The starting design is a 63-residue minibinder that lays two helices against the putative HNH nuclease YajD from Paenibacillaceae.

Target sequence, possibly a single domain: MAIKKICNKSGCNALVDAGVRFCDKHIEQEQVNKKERNKHYDMYRRDEKSKAFYISKEWKALRTIVRARFRGLCSACLKVKRIRAGYICDHIIPIKVRWELRLEESNLQYLCIECHNTKTAEDKRRYGI

Starting binder: QNRFFQAYRRYERKLQRLLKRNPGDMTEEEMLEIIEKNYPDFEAELKKYEDEEDEFEDELLFQ

Backbone model:
Amino acid sequence: MAIKKICNKSGCNALVDAGVRFCDKHIEQEQVNKKERNKHYDMYRRDEKSKAFYISKEWKALRTIVRARFRGLCSACLKVKRIRAGYICDHIIPIKVRWELRLEESNLQYLCIECHNTKTAEDKRRYGI
Amino acid sequence: QNRFFQAYRRYERKLQRLLKRNPGDMTEEEMLEIIEKNYPDFEAELKKYEDEEDEFEDELLFQ
Repeated sequence: MAIKKICNKSGCNALVDAGVRFCDKHIEQEQVNKKERNKHYDMYRRDEKSKAFYISKEWKALRTIVRARFRGLCSACLKVKRIRAGYICDHIIPIKVRWELRLEESNLQYLCIECHNTKTAEDKRRYGI
Repeated sequence: QNRFFQAYRRYERKLQRLLKRNPGDMTEEEMLEIIEKNYPDFEAELKKYEDEEDEFEDELLFQ
């Protein structure tokens, strides 16, 4: 017969068998908490990988090539014959979706802030990111 | 203020003035050619502020 102990949840006095960490009431909360911790860890790991990429020499060289190709203009605005300075080199398919395309020049465009914000919102809907 | 951003804002104003002086419908290629002829050194100018470009990019991508 297992010795009883108190539930590990702070402020809970429920008794459980030794070797069990949480009472029935708090086991559901612990499962939710575990899922949230795993989600945060996965997001952190993806963010670190992306940050390392954007400081790489390969990225900075390619960014320069793409900017020069469009003479520093927003390529989306240029398609509708509007002249807007581009401020950021943007992945058409985000690197979170297709990492292998991160250095493909055909997957890059140069965007102004407004177009980048619009495209980012569209990517969130399209890819669930 | 970020000097990369300020250099870009000056460039945009110059381009807008340049293209107003050329009325009529131009193709993308024609616009890019006129820009290259008039501002061939813009890329070298921006290169001087690469660290500030990196900061600006980081703010946009990771805020």

All structures and binding effects here are computed estimates that only experiments could confirm.

The binder's first helix follows target loops around R71 and A85. Its longer second helix presents acidic side chains to target K60, R63, R67 and R71, then ends in hydrophobic residues near target Y54 and I88. Each variant makes one replacement in the parent sequence, meaning the best design so far.

The variant E12Q is predicted to bind more weakly than the parent sequence. In the first helix, the glutamate lies against target R84 and hydrogen bonds to the backbone of target A85. Glutamine gives up both for a hydrogen bond to target Y87, suggesting that an acid suits this basic loop better.

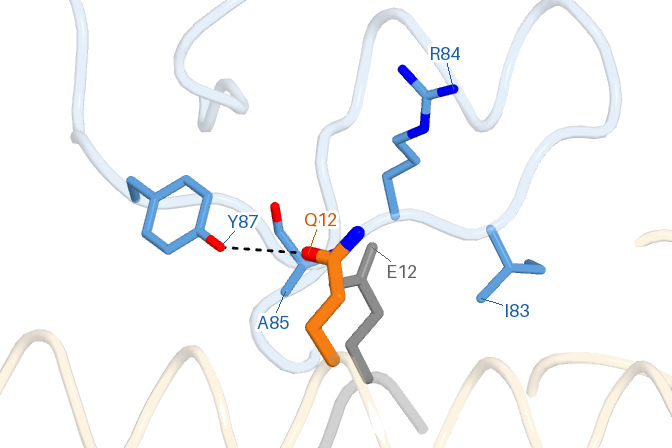
E12Q beside target I83, R84, A85 and Y87, with the old side chain gray, the new one orange and target residues blue. Throughout, dashed lines are the polar contacts of just the one model drawn; the text follows the consensus of the predictions, so the two can differ.

With Q16E, one turn along, predicted affinity decreases. The glutamine only grazes target I83, whereas glutamate bonds to its backbone and reaches target R82. However, the binder shifts and its Y8 loses contact with target R67 and G86, which may outweigh the local gain.

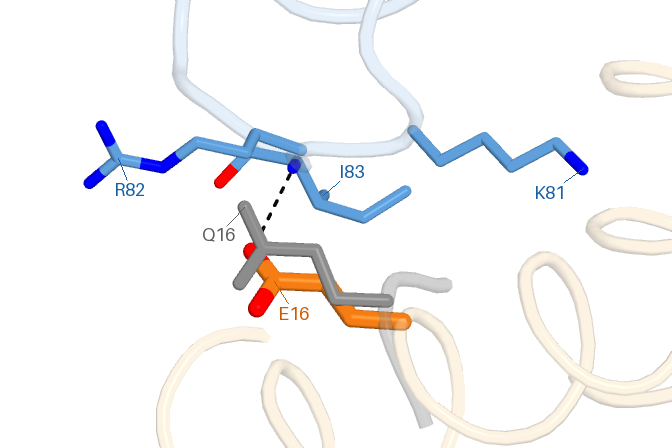
Q16E near target K81, R82 and I83, with the old binder laid onto the new pose.

F4Q is disfavored by the calculation. The phenylalanine, near the binder's N-terminus, only brushes target R67, Y87 and Y110, yet the glutamine variant cannot be placed reliably. Such light contacts do not explain the result.

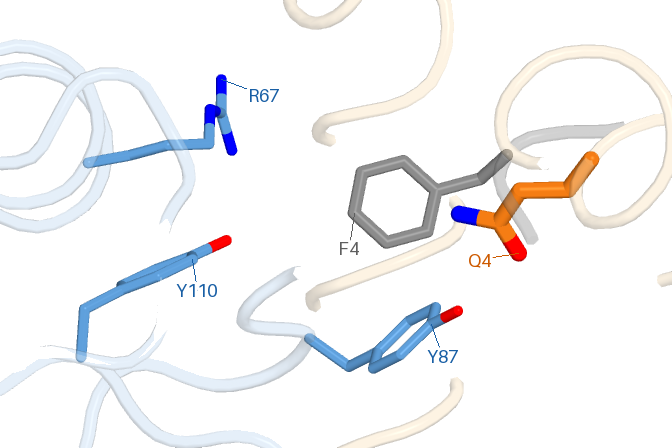
F4Q near target R67, Y87 and Y110, with the variant laid onto the earlier pose.

E36Q, in the second helix, scores above the parent sequence and takes its place. A salt bridge to target R71 becomes a hydrogen bond, and packing against that arginine persists. A neutral partner appears sufficient here, although the contacts do not show why it is preferred.

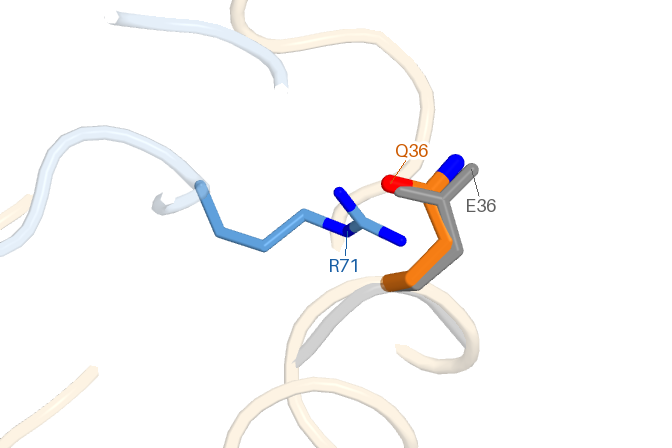
E36Q with target R71, the old binder laid onto the new pose.

L61A is predicted to bind much more weakly. Near the binder's C-terminus, the leucine rests on target Y54; with alanine, no reliable pose emerges. A methyl group is probably too short to cover the aromatic ring.

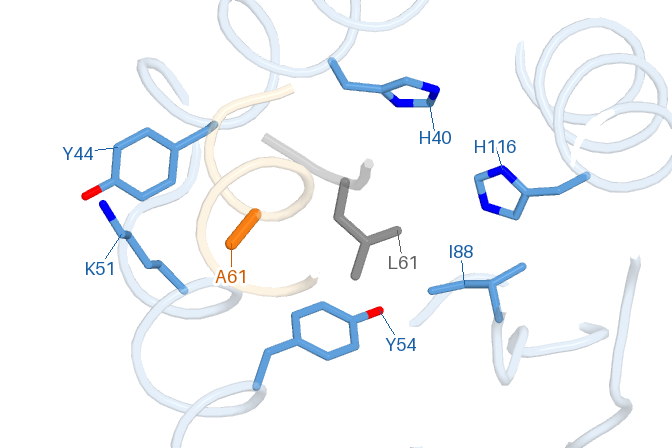
L61A near target K51, Y54 and I88, with the variant laid onto the earlier pose.

The replacement E12M is inferior by the score. In this parent sequence, the glutamate forms a salt bridge with target R84 as well as its backbone bond to target A85. Methionine can make neither, and settles against target G72, L73 and A85 in a shifted pose. As with glutamine, the new contacts seem a poor exchange for the carboxylate.

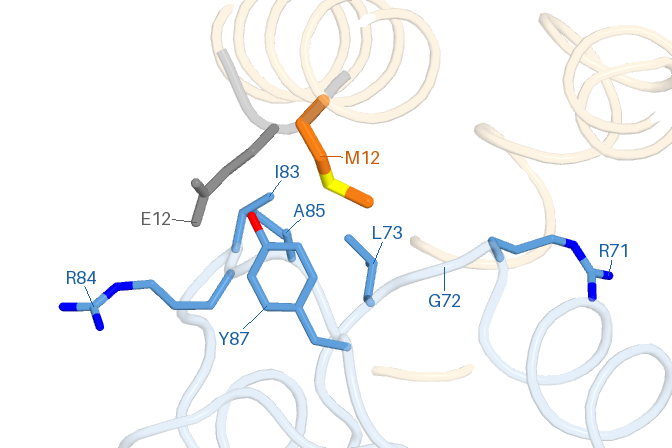
E12M among target G72, L73, R84 and A85.

Predicted affinity decreases with F62L. The phenylalanine, at the end of the second helix, lies against target K51 and Y54, while leucine finds no lasting contact. The reach and flat face of the ring may matter more than hydrophobicity alone.

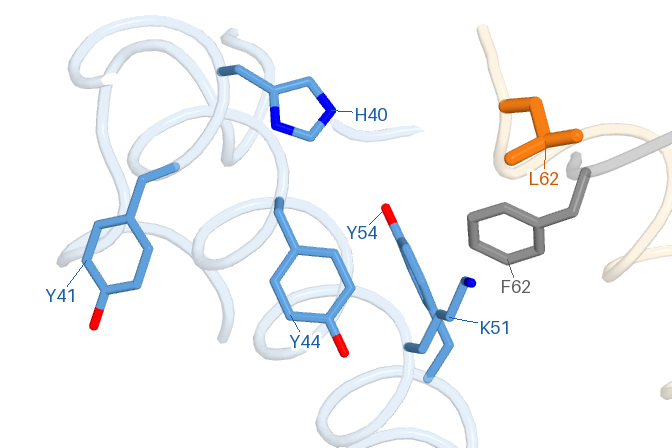
F62L near target K51 and Y54.

L61E scores far below the parent sequence. Glutamate fails to maintain the leucine's contact with target Y54, and the binder moves. This side chain has length, but its charged tip is probably unsuited to covering a nonpolar surface.

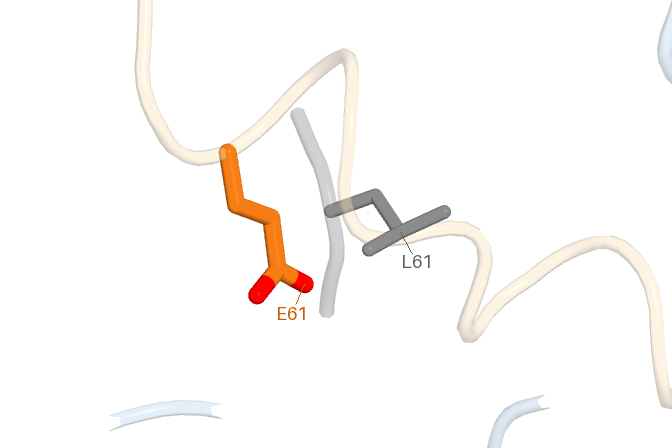
L61E with the old binder laid onto the new pose and no target residue close enough to draw.

The calculation strongly disfavors L61S. Small, polar serine also loses target Y54, and the shifted pose breaks the distant bond from binder E12 to target A85. Together, alanine, glutamate and serine suggest that position 61 needs hydrophobic bulk.

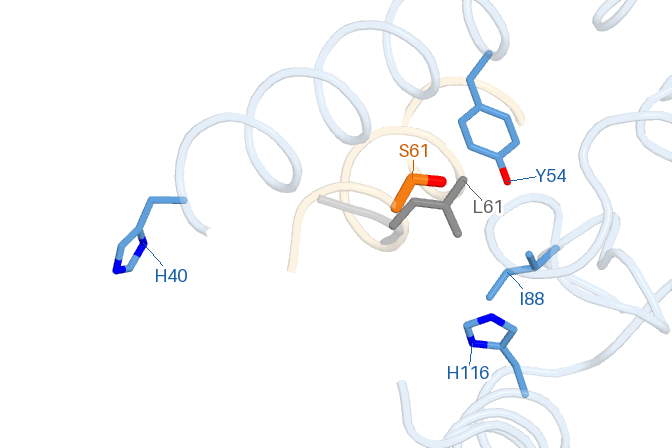
L61S near target H40, Y54, I88 and H116.

With L19I, predicted affinity decreases sharply. Leucine, late in the first helix, contacts target I83; isoleucine meets target K81 instead, and the rearrangement pulls binder Y8 from target R67 and G72. These side chains are isomers, so shape is the likely cause: isoleucine branches closer to the backbone.

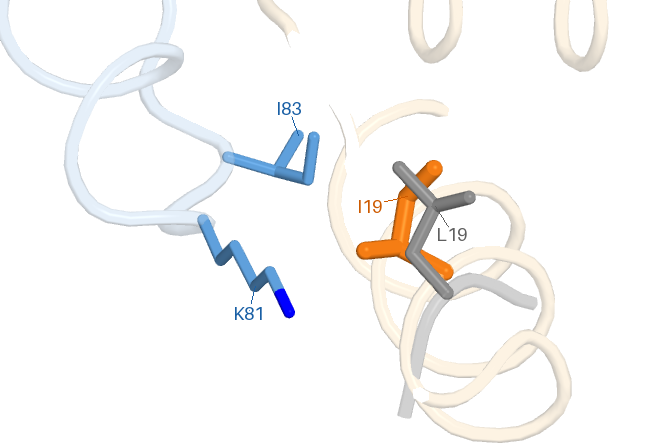
L19I near target K81 and I83, with the old binder laid onto the new pose.

The F56Q variant is far inferior by the score. In the second helix, phenylalanine spans target Y87 and I113. Glutamine keeps the tyrosine and hydrogen bonds to it, but loses the isoleucine as the pose changes. A polar bond apparently cannot replace the broad nonpolar contact.

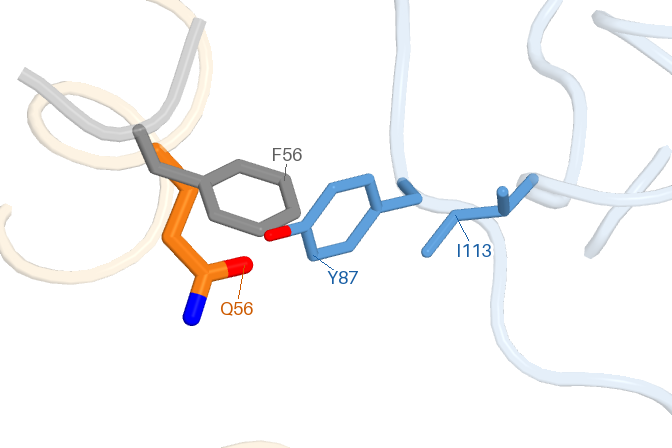
F56Q beside target Y87 and I113.

Y11F is predicted to bind far more weakly. The tyrosine, in the first helix, hydrogen bonds to the backbone of target R71. Phenylalanine lacks only the hydroxyl, yet it has no stable contact and the binder repositions. That bond probably helps hold the helix against the target loop.

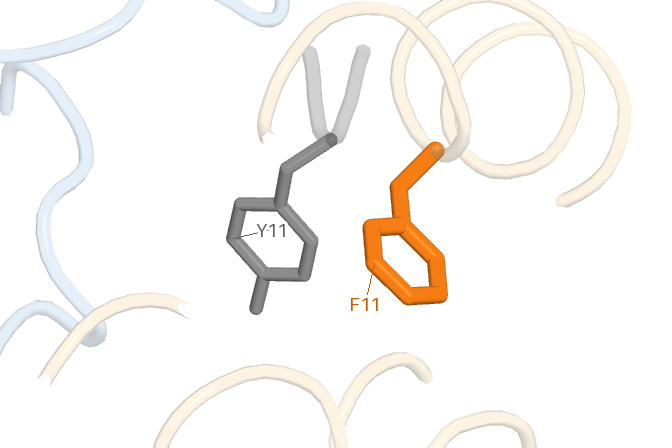
Y11F with the old binder laid onto the new pose and no target residue within drawing distance.

L32D is favored by the calculation and joins E36Q in the parent sequence. Leucine, early in the second helix, touches target F70, R71 and L78; aspartate trades this packing for a salt bridge with target R71. The pose adjusts, bringing binder Y11 onto target G72 and binder Y39 onto target A68. Both the charge pairing and the new fit may contribute.

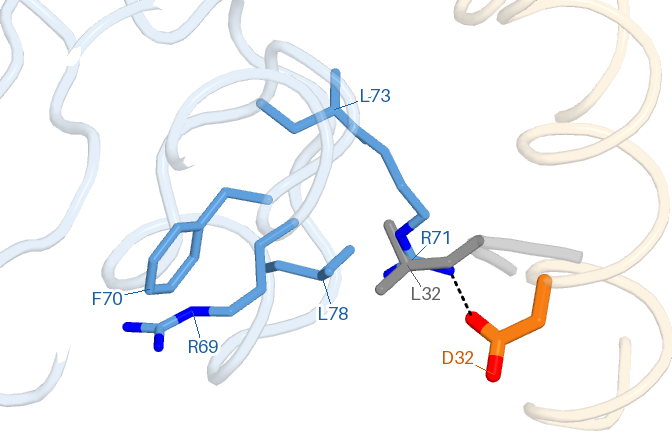
L32D among target F70, R71, L73 and L78.

F5H scores about level with the parent sequence and is not kept. Both rings rest on target Y87 from the start of the first helix, suggesting that this spot tolerates a more polar aromatic.

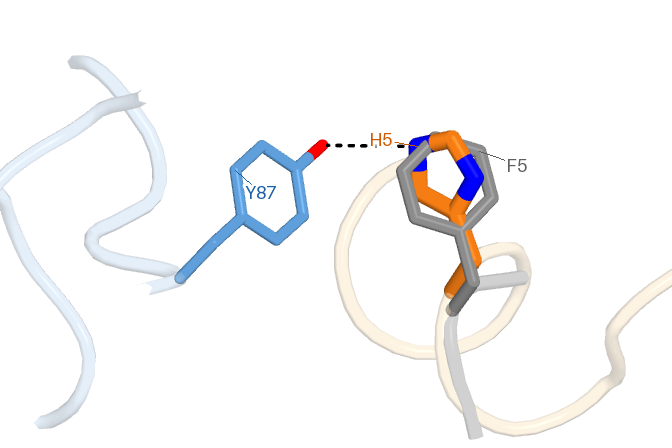
F5H against target Y87.

Y8S is predicted to bind more tightly and is carried forward. The tyrosine, in the first helix, hydrogen bonds to target R67 and the backbone of target G86, and packs along target A85 to Y87. Serine keeps only the contact with target Y87. Meanwhile binder F4 reaches that same ring, and binder F5 and F56 reach target I113. Removing bulk may let these phenylalanines settle closer, so a residue with many contacts can still be worth replacing.

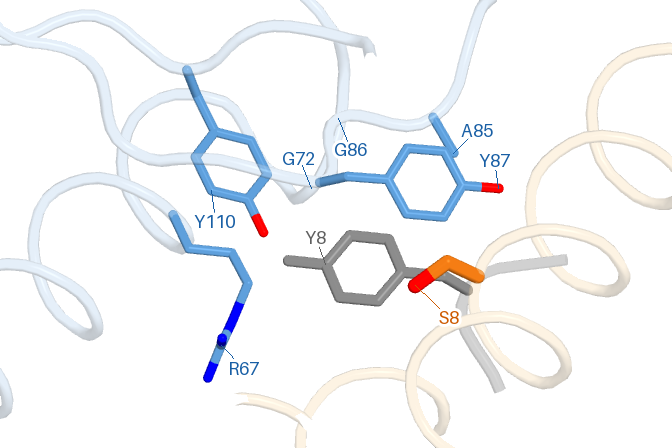
Y8S among target R67, A85, G86 and Y87.

L60Y leaves predicted affinity essentially unchanged, so leucine stays. Late in the second helix, tyrosine retains the leucine's contacts with target I88 and H116, reaches target I113, and hydrogen bonds to target H116 and N117. But binder E57 and L61 lose target I88, and binder F5 loses target I113, perhaps cancelling the gain.

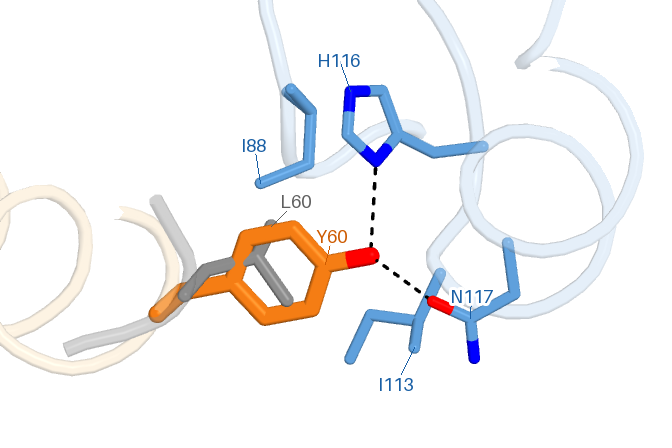
L60Y beside target I88, I113, H116 and N117.

E28K scores much the same as the parent sequence and is not adopted. Reversing this charge near the start of the second helix removes a salt bridge with target K81, and lysine finds no steady partner. The bridge seems to contribute little, perhaps because it is exposed to water.

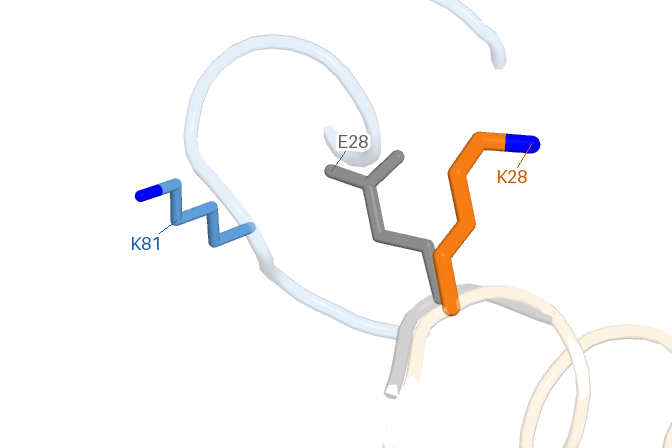
E28K near target K81.

The best design combines E36Q, L32D and Y8S. It scores far above the starting design, and its interface is predicted with confidence.

Final binder: QNRFFQASRRYERKLQRLLKRNPGDMTEEEMDEIIQKNYPDFEAELKKYEDEEDEFEDELLFQ

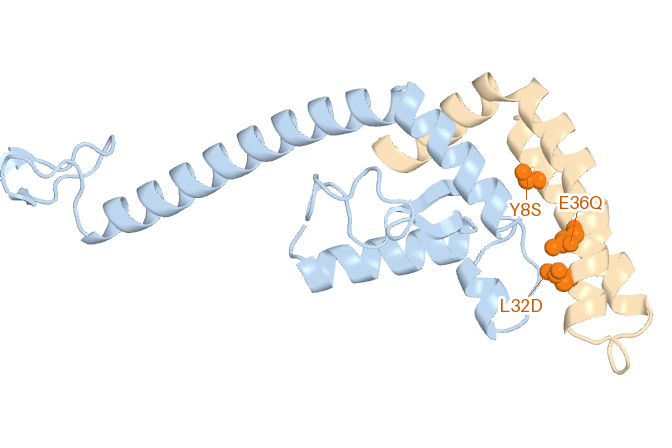
The final complex, with the target pale blue, the binder pale orange and side chains that differ from the start as orange spheres.

Against this target, the predictions favor large hydrophobic side chains at the end of the second helix: binder F56 on target Y87 and I113, L61 on target Y54 and I88, and F62 on target K51 and Y54. In the first helix, they favor the Y11 hydroxyl and the E12 carboxylate for bonding to the target's loop backbone, and leucine at 19 against target I83. They also prefer phenylalanine to glutamine at binder position 4, glutamine to glutamate at 16, and a small serine to tyrosine at 8.

Around target R71, the favored pairing is aspartate at binder position 32 with neutral glutamine at 36. Binder E43, E53, D54 and E57 complement the basic patch of target K60, R63 and R67 in the model, though no variant tests them. Binder positions 5, 28 and 60 tolerate the replacements tried. The changes the predictions most discourage are a small or polar residue at 61, glutamine at 56, isoleucine at 19 and loss of the hydroxyl at 11.